Engineer: The target is the TNase-like domain of the probable endonuclease LCL3 from Clavispora lusitaniae: RKLYGKVTRVGDGDNFRFFHTPGGVLLGWGWLRKIPDTRSGLKDQTLMVRLCGVDAPERSHFGKPAQPFSEEALQWLQSYVGGRSVTITPYSIDQYKRVVARAQVWRWTGKRDVSAEMLRNGLGVVYEANSGAEFGENEGWYRRLEEKAKRRRRGMWSL

The starting design is a 92-residue minibinder: DELLEIIKFIVRNSPMDTKAEVYAAFQAVMDVLLQFDVPADEGHVYMVKAFKLAIKLVKSKKIKKFLKDLKKEIIKEFNEAKAEDEEDEEED

The two are predicted to dock like this:
């Protein structure tokens, strides 16, 4: 089942915060019902969403250097979904209390799967969880996109 | 077609005096397409119809030309993306 909402913050190359707006603009979100635009107004009203099926390069953190293309993945995701309305298909909740989900956004090129587009551009690798359920029905498709990105030397595969 | 009437309503009631306002109006159209889970091919038809209506309604020659040029580019980008998707496609 899909949830409709707005991406309010992109924190890393494979996760973002999501404010659920049931019914969207048609049910008044943005003009009748205010979408908070401050940290205090968003407190406890957002979901941390982790993109299903993909693992982006890690940015630097205590004790480890940034992996190649980590900043590029973050900037790409910020550009692609930041501040946009998206739908998510939740699959599970991970050990960090993030909703692991498929995210879709409407671009000029039609409805795009965000995980798929990261893989297509070489900005992440296929991530296999223990169960595999977090792919939905898209595992084969995601793996094909990754393989094509490798063949075309896209993004991280250019190194 | 209730979805088409919603899209027409957005186009008729959105300011389009600047390029930024055009983008905002069409982002609202895309948000509706997303909310109704419209398939890519059907959504593209709605987008083209929205452009045609906007071109008819806008009085500024500058913005009308921008809309015509943007419409051409969007159609090109959609066809290219569709071709790539078909090349990459496996069973969904």
């Amino acid at each position: 089942r899909k949830l409709y909402g707005k991406v309010t913050r992109v924190g890393d190359g494979d996760n973002f915060r999501f404010f659920h707006t049931p019914g969207g603009v048609l049910l008044g979100w943005g003009w009748l019902r205010k979408i908070p635009d401050t940290r205090s107004g968003l407190k406890d009203q957002t979901l941390m969403v982790r993109l299903c099926g993909v693992d982006a390069p890690e940015r630097s953190h205590f004790g480890k250097p940034a992996q190649p293309f980590s900043e590029e993945a973050l900037q790409w995701l910020q550009s692609y979904v930041g501040g946009r309305s998206v739908t998510i298909t939740p699959y599970s909740i991970d050990q960090y209390k993030r909703v692991v989900a498929r995210a879709q956004v409407w671009r000029w090129t039609g409805k795009r799967d965000v995980s798929a587009e990261m893989l297509r551009n070489g900005l992440g690798v296929v991530y296999e969880a223990n169960s595999g359920a977090e792919f939905g029905e898209n595992e084969g498709w995601y793996r094909r996109l990754e393989e094509k990105a490798k063949r075309r030397r896209r993004g991280m595969w250019s190194l | 077609d209730e979805l088409l009437e919603i899209i027409k309503f957005i186009v008729r009631n959105s300011p389009m005096d600047t390029k930024a306002e055009v983008y905002a109006a069409f982002q609202a159209v895309m948000d509706v397409l997303l909310q109704f889970d419209v398939p890519a091919d059907e959504g593209h038809v709605y987008m083209v119809k929205a452009f045609k209506l906007a071109i008819k309604l806008v009085k500024s020659k500058k913005i009308k030309k921008f809309l015509k040029d943007l419409k051409k580019e969007i159609i090109k980008e959609f066809n290219e993306a569709k071709a790539e998707d078909e090349e990459d496609e496996e069973e969904d």

Where do they meet?

Analyst: The binder's second helix lies against target strands, with Leu34 among target Ser85, Val86, Thr87, Val105 and Lys111. Several hydrophobic binder residues gather around target Trp106 and Trp108, while acidic residues on the fourth helix pair with target arginines and lysines. All structures and binding outcomes here are computed, not measured.

Engineer: Each trial mutates the working design, meaning the best binder so far. Gain, loss or no change from Glu90 to Asp?

Analyst: No change is predicted. Neither acid holds a steady target contact from this spot on the fourth helix, so shortening it probably matters little. Glu90 stays.

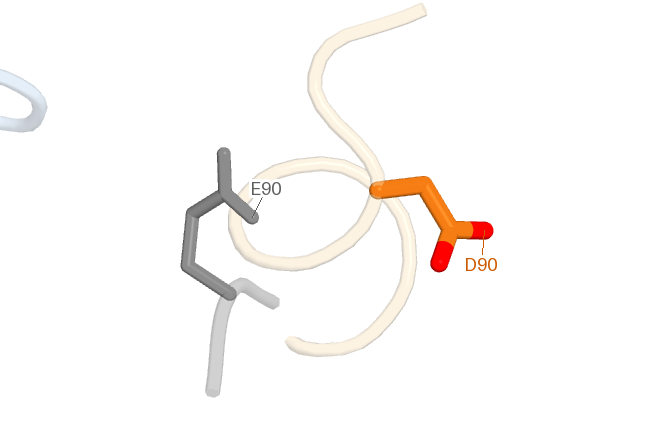
Glu90 to Asp, with the old binder laid onto the new pose, shows the old side chain in gray and the new in orange; target residues, blue in close-ups, are too distant to appear. Only one of the repeated predictions is pictured each time, with dashes for its possible hydrogen bonds; the text goes by what most predictions agree on, which may be fewer bonds.

Engineer: Suppose we introduce Phe26 to Leu. What happens to binding?

Analyst: Predicted binding stays put. Leucine rests against target Trp108 from the second helix, as phenylalanine does, so the aromatic ring seems dispensable. With no gain, Phe26 remains.

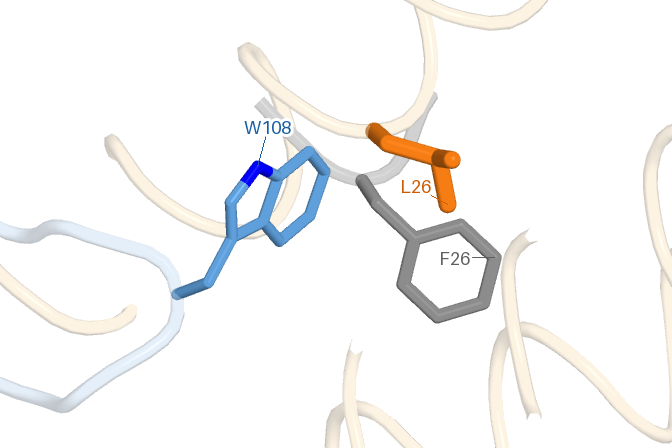
Phe26 to Leu is shown with target Trp108.

Engineer: Does the Val38 to Asp variant outperform the working design?

Analyst: No, it is modelled as on par. This loop position loses its contact with target Trp106, but binder Leu34 picks one up, which may compensate. Val38 stays.

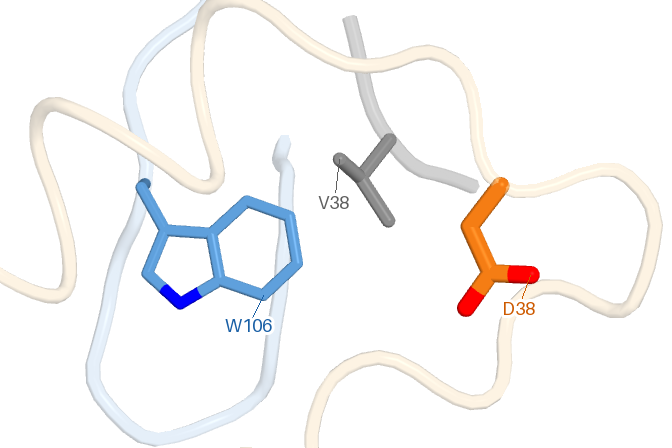
Val38 to Asp is shown with target Trp106.

Engineer: Does Ile74 to Phe reduce affinity?

Analyst: No, predicted affinity seems steady. Both side chains reach target Trp108 from the fourth helix. Binder Leu70 and Glu77 join that ring while Phe26 leaves it, suggesting an even trade. The mutation is not kept.

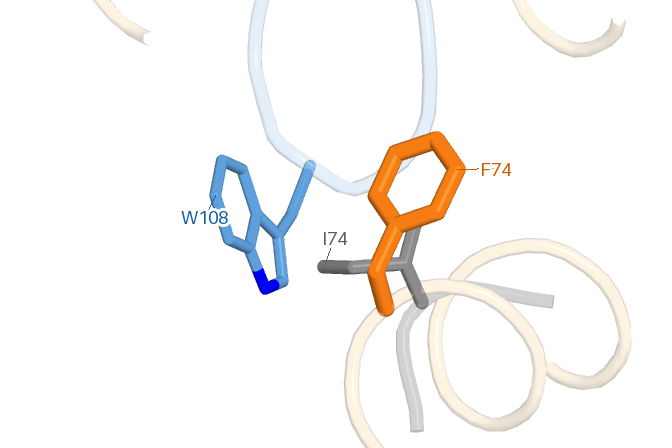
Ile74 to Phe is shown with target Trp108.

Engineer: If the working design acquires Ala40 to Trp and Gly43 to Met, which way does binding move?

Analyst: Sharply downward, by prediction. The original third-helix residues only graze target Trp106, with Ala40 also near target Gly110. The variant has no reliable bound structure. Crowding is plausible, but this trial cannot separate the mutations, and both are dropped.

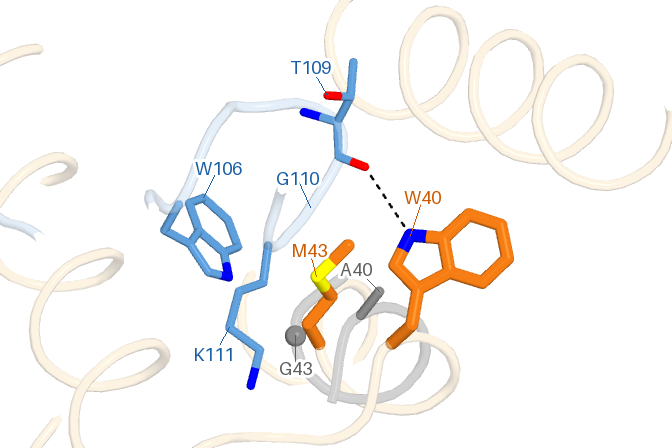
Ala40 to Trp and Gly43 to Met appear with target Trp106, Thr109, Gly110 and Lys111.

Engineer: Gain, loss or no change from Tyr23 to Val with Leu34 to Val?

Analyst: A large predicted loss. On the second helix, position 23 lets go of target Trp108. Position 34 gains target Tyr4 but loses Val86, Thr87 and Lys111. Valine may be too short at either site or both, and neither mutation is kept.

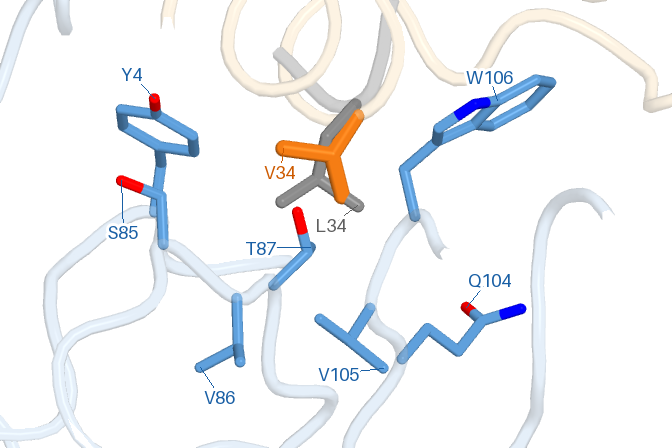
Leu34 to Val appears among target residues including Tyr4, Val86, Thr87 and Val105.

Engineer: What happens if we introduce Glu87 to Leu?

Analyst: Predicted binding decreases. This fourth-helix glutamate forms salt bridges with target Lys148 and Arg152, whereas leucine finds no lasting partner. Binder Glu91 and Asp92 take over those charges, apparently without making up the loss. Glu87 stays.

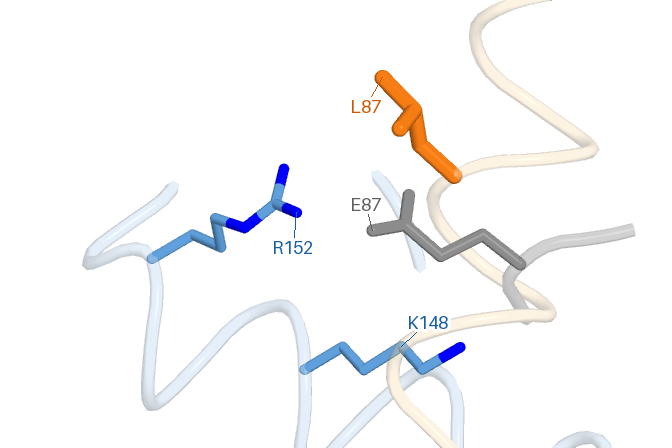
Glu87 to Leu is shown with target Lys148 and Arg152.

Engineer: Is it fair to say Gln27 to Trp outperforms the working design?

Analyst: No, computed performance is on par. Either second-helix residue leans on target Arg84, and the larger ring finds no additional partner. Gln27 remains.

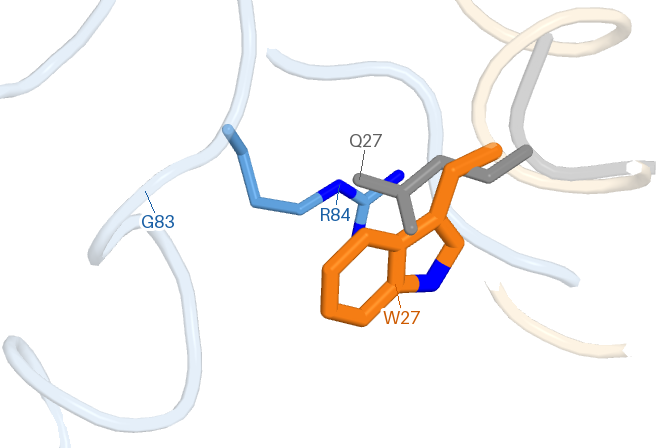
Gln27 to Trp is shown with target Gly83 and Arg84.

Engineer: Does Gln35 to Met reduce affinity?

Analyst: No, predicted affinity increases. Near the end of the second helix, glutamine touches target Tyr4 and Leu26 and hydrogen-bonds to the target Gly23 backbone. Methionine gives up that bond, keeps both contacts and settles against target Gly23 and Gly24. A flexible, nonpolar chain probably suits this greasy patch better. Met35 enters the working design.

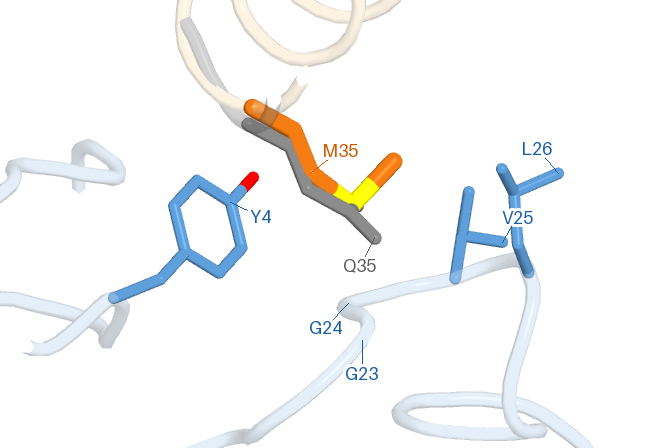
Gln35 to Met appears with target Tyr4, Gly23, Gly24, Val25 and Leu26.

Engineer: If the working design acquires Gly43 to Phe, where does binding go?

Analyst: Far downward, according to the prediction. Glycine just brushes target Trp106, and with phenylalanine the binder cannot be placed with confidence. Together with the earlier methionine variant, this suggests little room here. Gly43 stays.

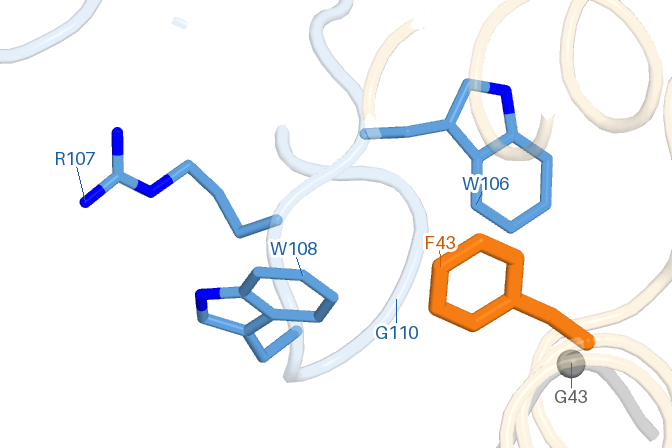
Gly43 to Phe appears with target Trp106, Arg107, Trp108 and Gly110.

Engineer: Gain, loss or no change from Leu33 to Glu with Met35 to Phe?

Analyst: A predicted loss. Glu33 keeps leucine's contact with target Trp106 and adds a hydrogen bond, while Phe35 keeps methionine's partners except target Gly24. Partly burying a charge could be costly, as could fitting a rigid ring. Both second-helix mutations are dropped.

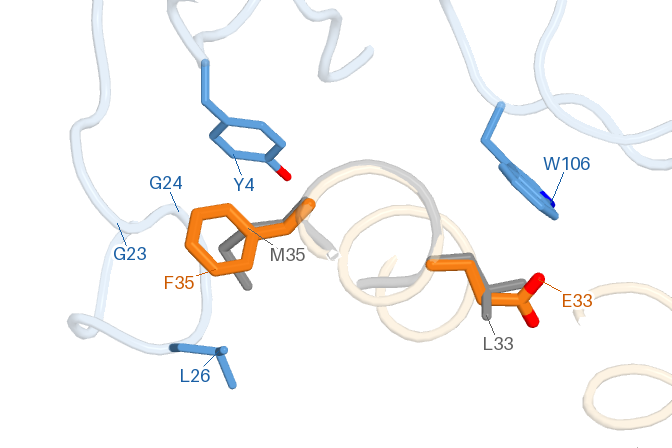
Leu33 to Glu and Met35 to Phe appear with target Tyr4, Gly23, Gly24, Leu26 and Trp106.

Engineer: Suppose we introduce Ile74 to Lys. What happens?

Analyst: Predicted binding increases. Lysine touches target Trp108 as isoleucine does. Elsewhere, binder Glu77 gains target Thr109, and binder Asp31 gains a backbone hydrogen bond to target Tyr4, but both also appear with the neutral Glu90 to Asp. A positive charge near the aromatic ring may help, though the contacts do not establish that. Lys74 is carried forward.

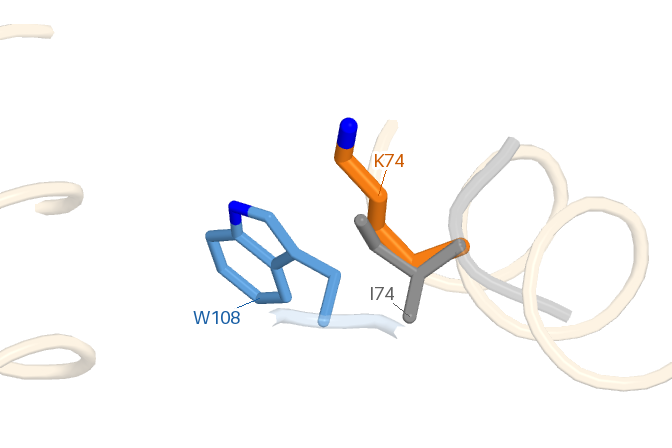
Ile74 to Lys is shown with target Trp108.

Engineer: Does Leu33 to Trp with Leu34 to Gln outperform the working design?

Analyst: No, it is predicted to underperform badly. Position 33 still touches target Trp106. Gln34 adds hydrogen bonds to target Thr87 and the backbone of target Gln104 and Trp106, but loses target Ser85 and Lys111. Those bonds may not repay stripping water from an amide, or the bulk of Trp33 may interfere. Both leucines stay.

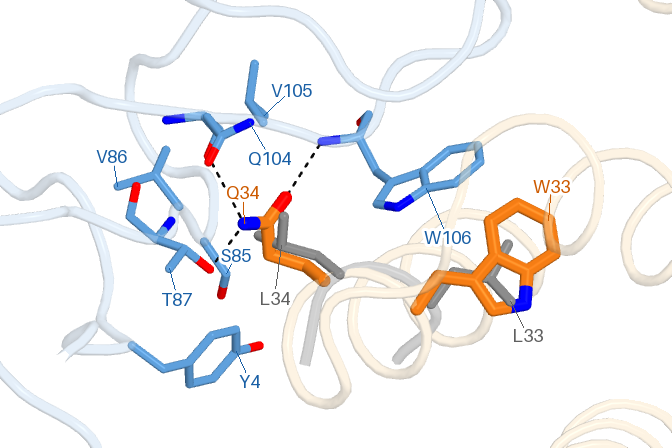
Leu33 to Trp and Leu34 to Gln appear among target residues including Ser85, Thr87, Gln104 and Trp106.

Engineer: Does Phe78 to Lys with Glu87 to Asp reduce affinity?

Analyst: Yes, predicted affinity falls steeply. On the fourth helix, Phe78 rests on target Thr109, which lysine hardly reaches. Asp87 keeps the salt bridge to target Lys148 and adds one to target Arg152. That makes the lost ring the likelier cause, though it is not isolated. Neither mutation is kept.

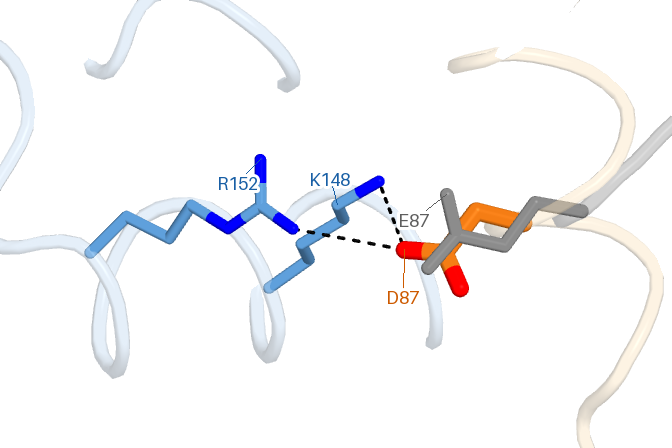
Glu87 to Asp is shown with target Lys148 and Arg152.

Engineer: With Asp37 to Thr and Asp88 to Glu, which way would binding move?

Analyst: Downward is the expectation. Loop residue 37 loses its salt bridges to target Lys2 and Lys111. On the fourth helix, Glu88 keeps those to target Arg120 and Lys148 but leaves target Leu145. Lost charge pairing and altered fit could each contribute. Both aspartates remain.

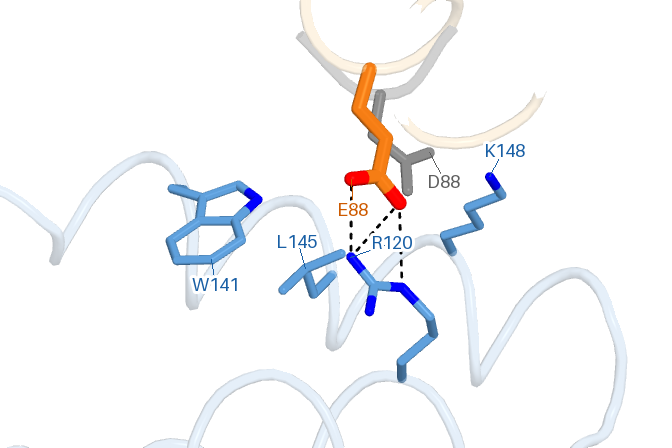
Asp88 to Glu appears with target Arg120, Trp141, Leu145 and Lys148.

Engineer: Gain, loss or no change from Lys74 to Phe with Asp88 to Glu?

Analyst: A modelled loss. Position 74 still meets target Trp108, and Glu88 keeps aspartate's partners while adding a backbone hydrogen bond to target Arg144, so these contacts do not explain it. The result fits the earlier preference for Lys74, but Glu88 may share responsibility. Both mutations are dropped.

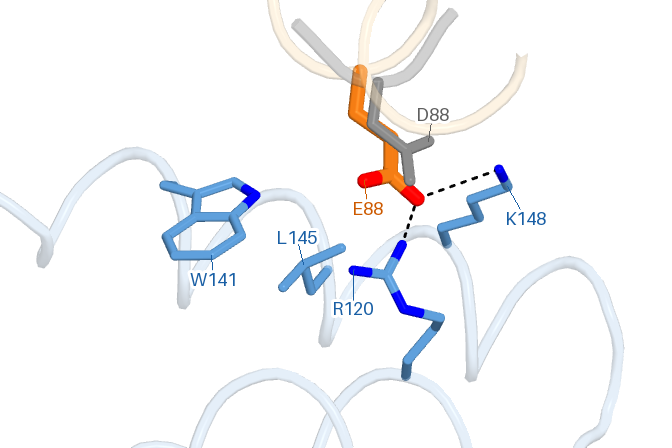
Asp88 to Glu is drawn beside target Arg120, Trp141, Leu145 and Lys148.

Engineer: What happens if we introduce Lys19 to Glu?

Analyst: Predicted binding stays put. Neither residue engages the target steadily from this end of the second helix, which probably explains why reversing the charge does little. Lys19 stays.

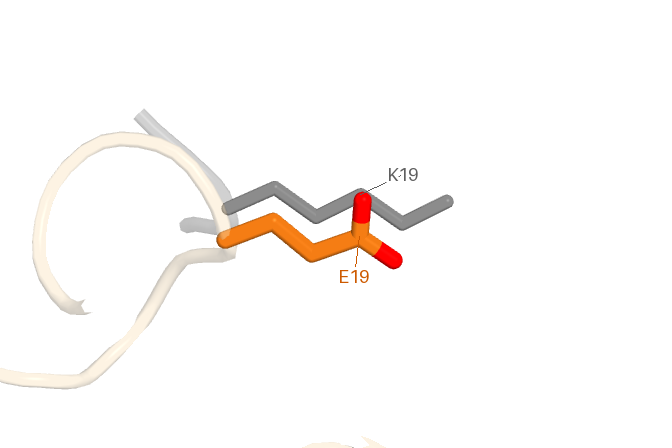
Lys19 to Glu is shown with no target residue near enough to draw.

Engineer: Does Val38 to Leu with Pro39 to Val outperform the working design?

Analyst: Yes, it is predicted to bind better. Position 38 still lies against target Trp106, and position 39 still only skims it. Binder Asp31 gains a hydrogen bond to the backbone of target Ser85, as Leu34 loses touch with that serine. Longer reach or a loop freed from proline might improve the fit, but neither mutation can take sole credit. Both are carried forward.

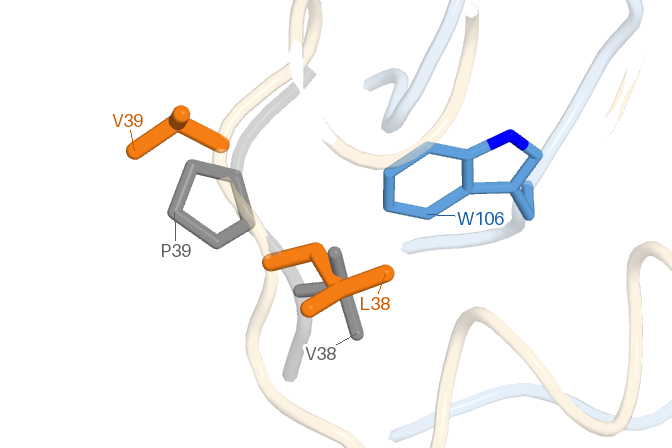
Val38 to Leu and Pro39 to Val appear with target Trp106.

Engineer: Does Leu38 to Trp reduce affinity?

Analyst: Yes, computed affinity decreases. Tryptophan loses leucine's contact with target Trp106, and the new Asp31 hydrogen bond disappears. Aspartate at position 38 loses the same ring contact without penalty in the starting design, so bulk disturbing the loop may matter here. Leu38 stays.

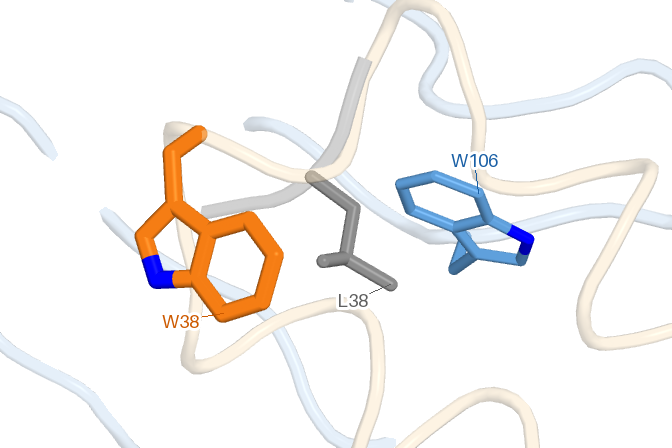
Leu38 to Trp is shown with target Trp106.

Engineer: Which design is best overall?

Analyst: The one carrying Gln35 to Met, Val38 to Leu, Pro39 to Val and Ile74 to Lys. It is predicted to bind far better than the start, with a confidently modelled interface. Its sequence is: DELLEIIKFIVRNSPMDTKAEVYAAFQAVMDVLLMFDLVADEGHVYMVKAFKLAIKLVKSKKIKKFLKDLKKEKIKEFNEAKAEDEEDEEED

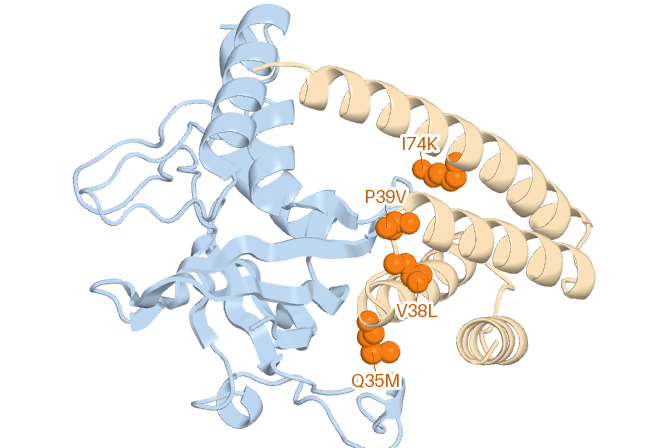
The final complex shows the target in pale blue and the binder in pale orange, with side chains that differ from the start as orange spheres.

Engineer: What does this target want from a binder?

Analyst: The predictions favor a nonpolar center flanked by acids. That means leucine at binder position 34 against the target strands, methionine at 35 against target Tyr4 and Leu26, and the Leu38 and Val39 pair beside target Trp106. Around target Trp108, they favor Lys74 alongside binder Tyr23, Met30 and either phenylalanine or leucine at 26, with Phe78 on target Thr109.

They also favor keeping binder Asp37 near target Lys111, and Glu87 and Asp88 facing target Arg120, Lys148 and Arg152. Support for the choices at binder positions 23, 34, 37, 78 and 88 comes only from paired mutations, and Met30 is untested.

They argue against bulk at binder position 43, tryptophan at 38 and a nonpolar replacement at 87. More tentatively, they discourage shortening Leu34 or making it polar, even when that adds hydrogen bonds.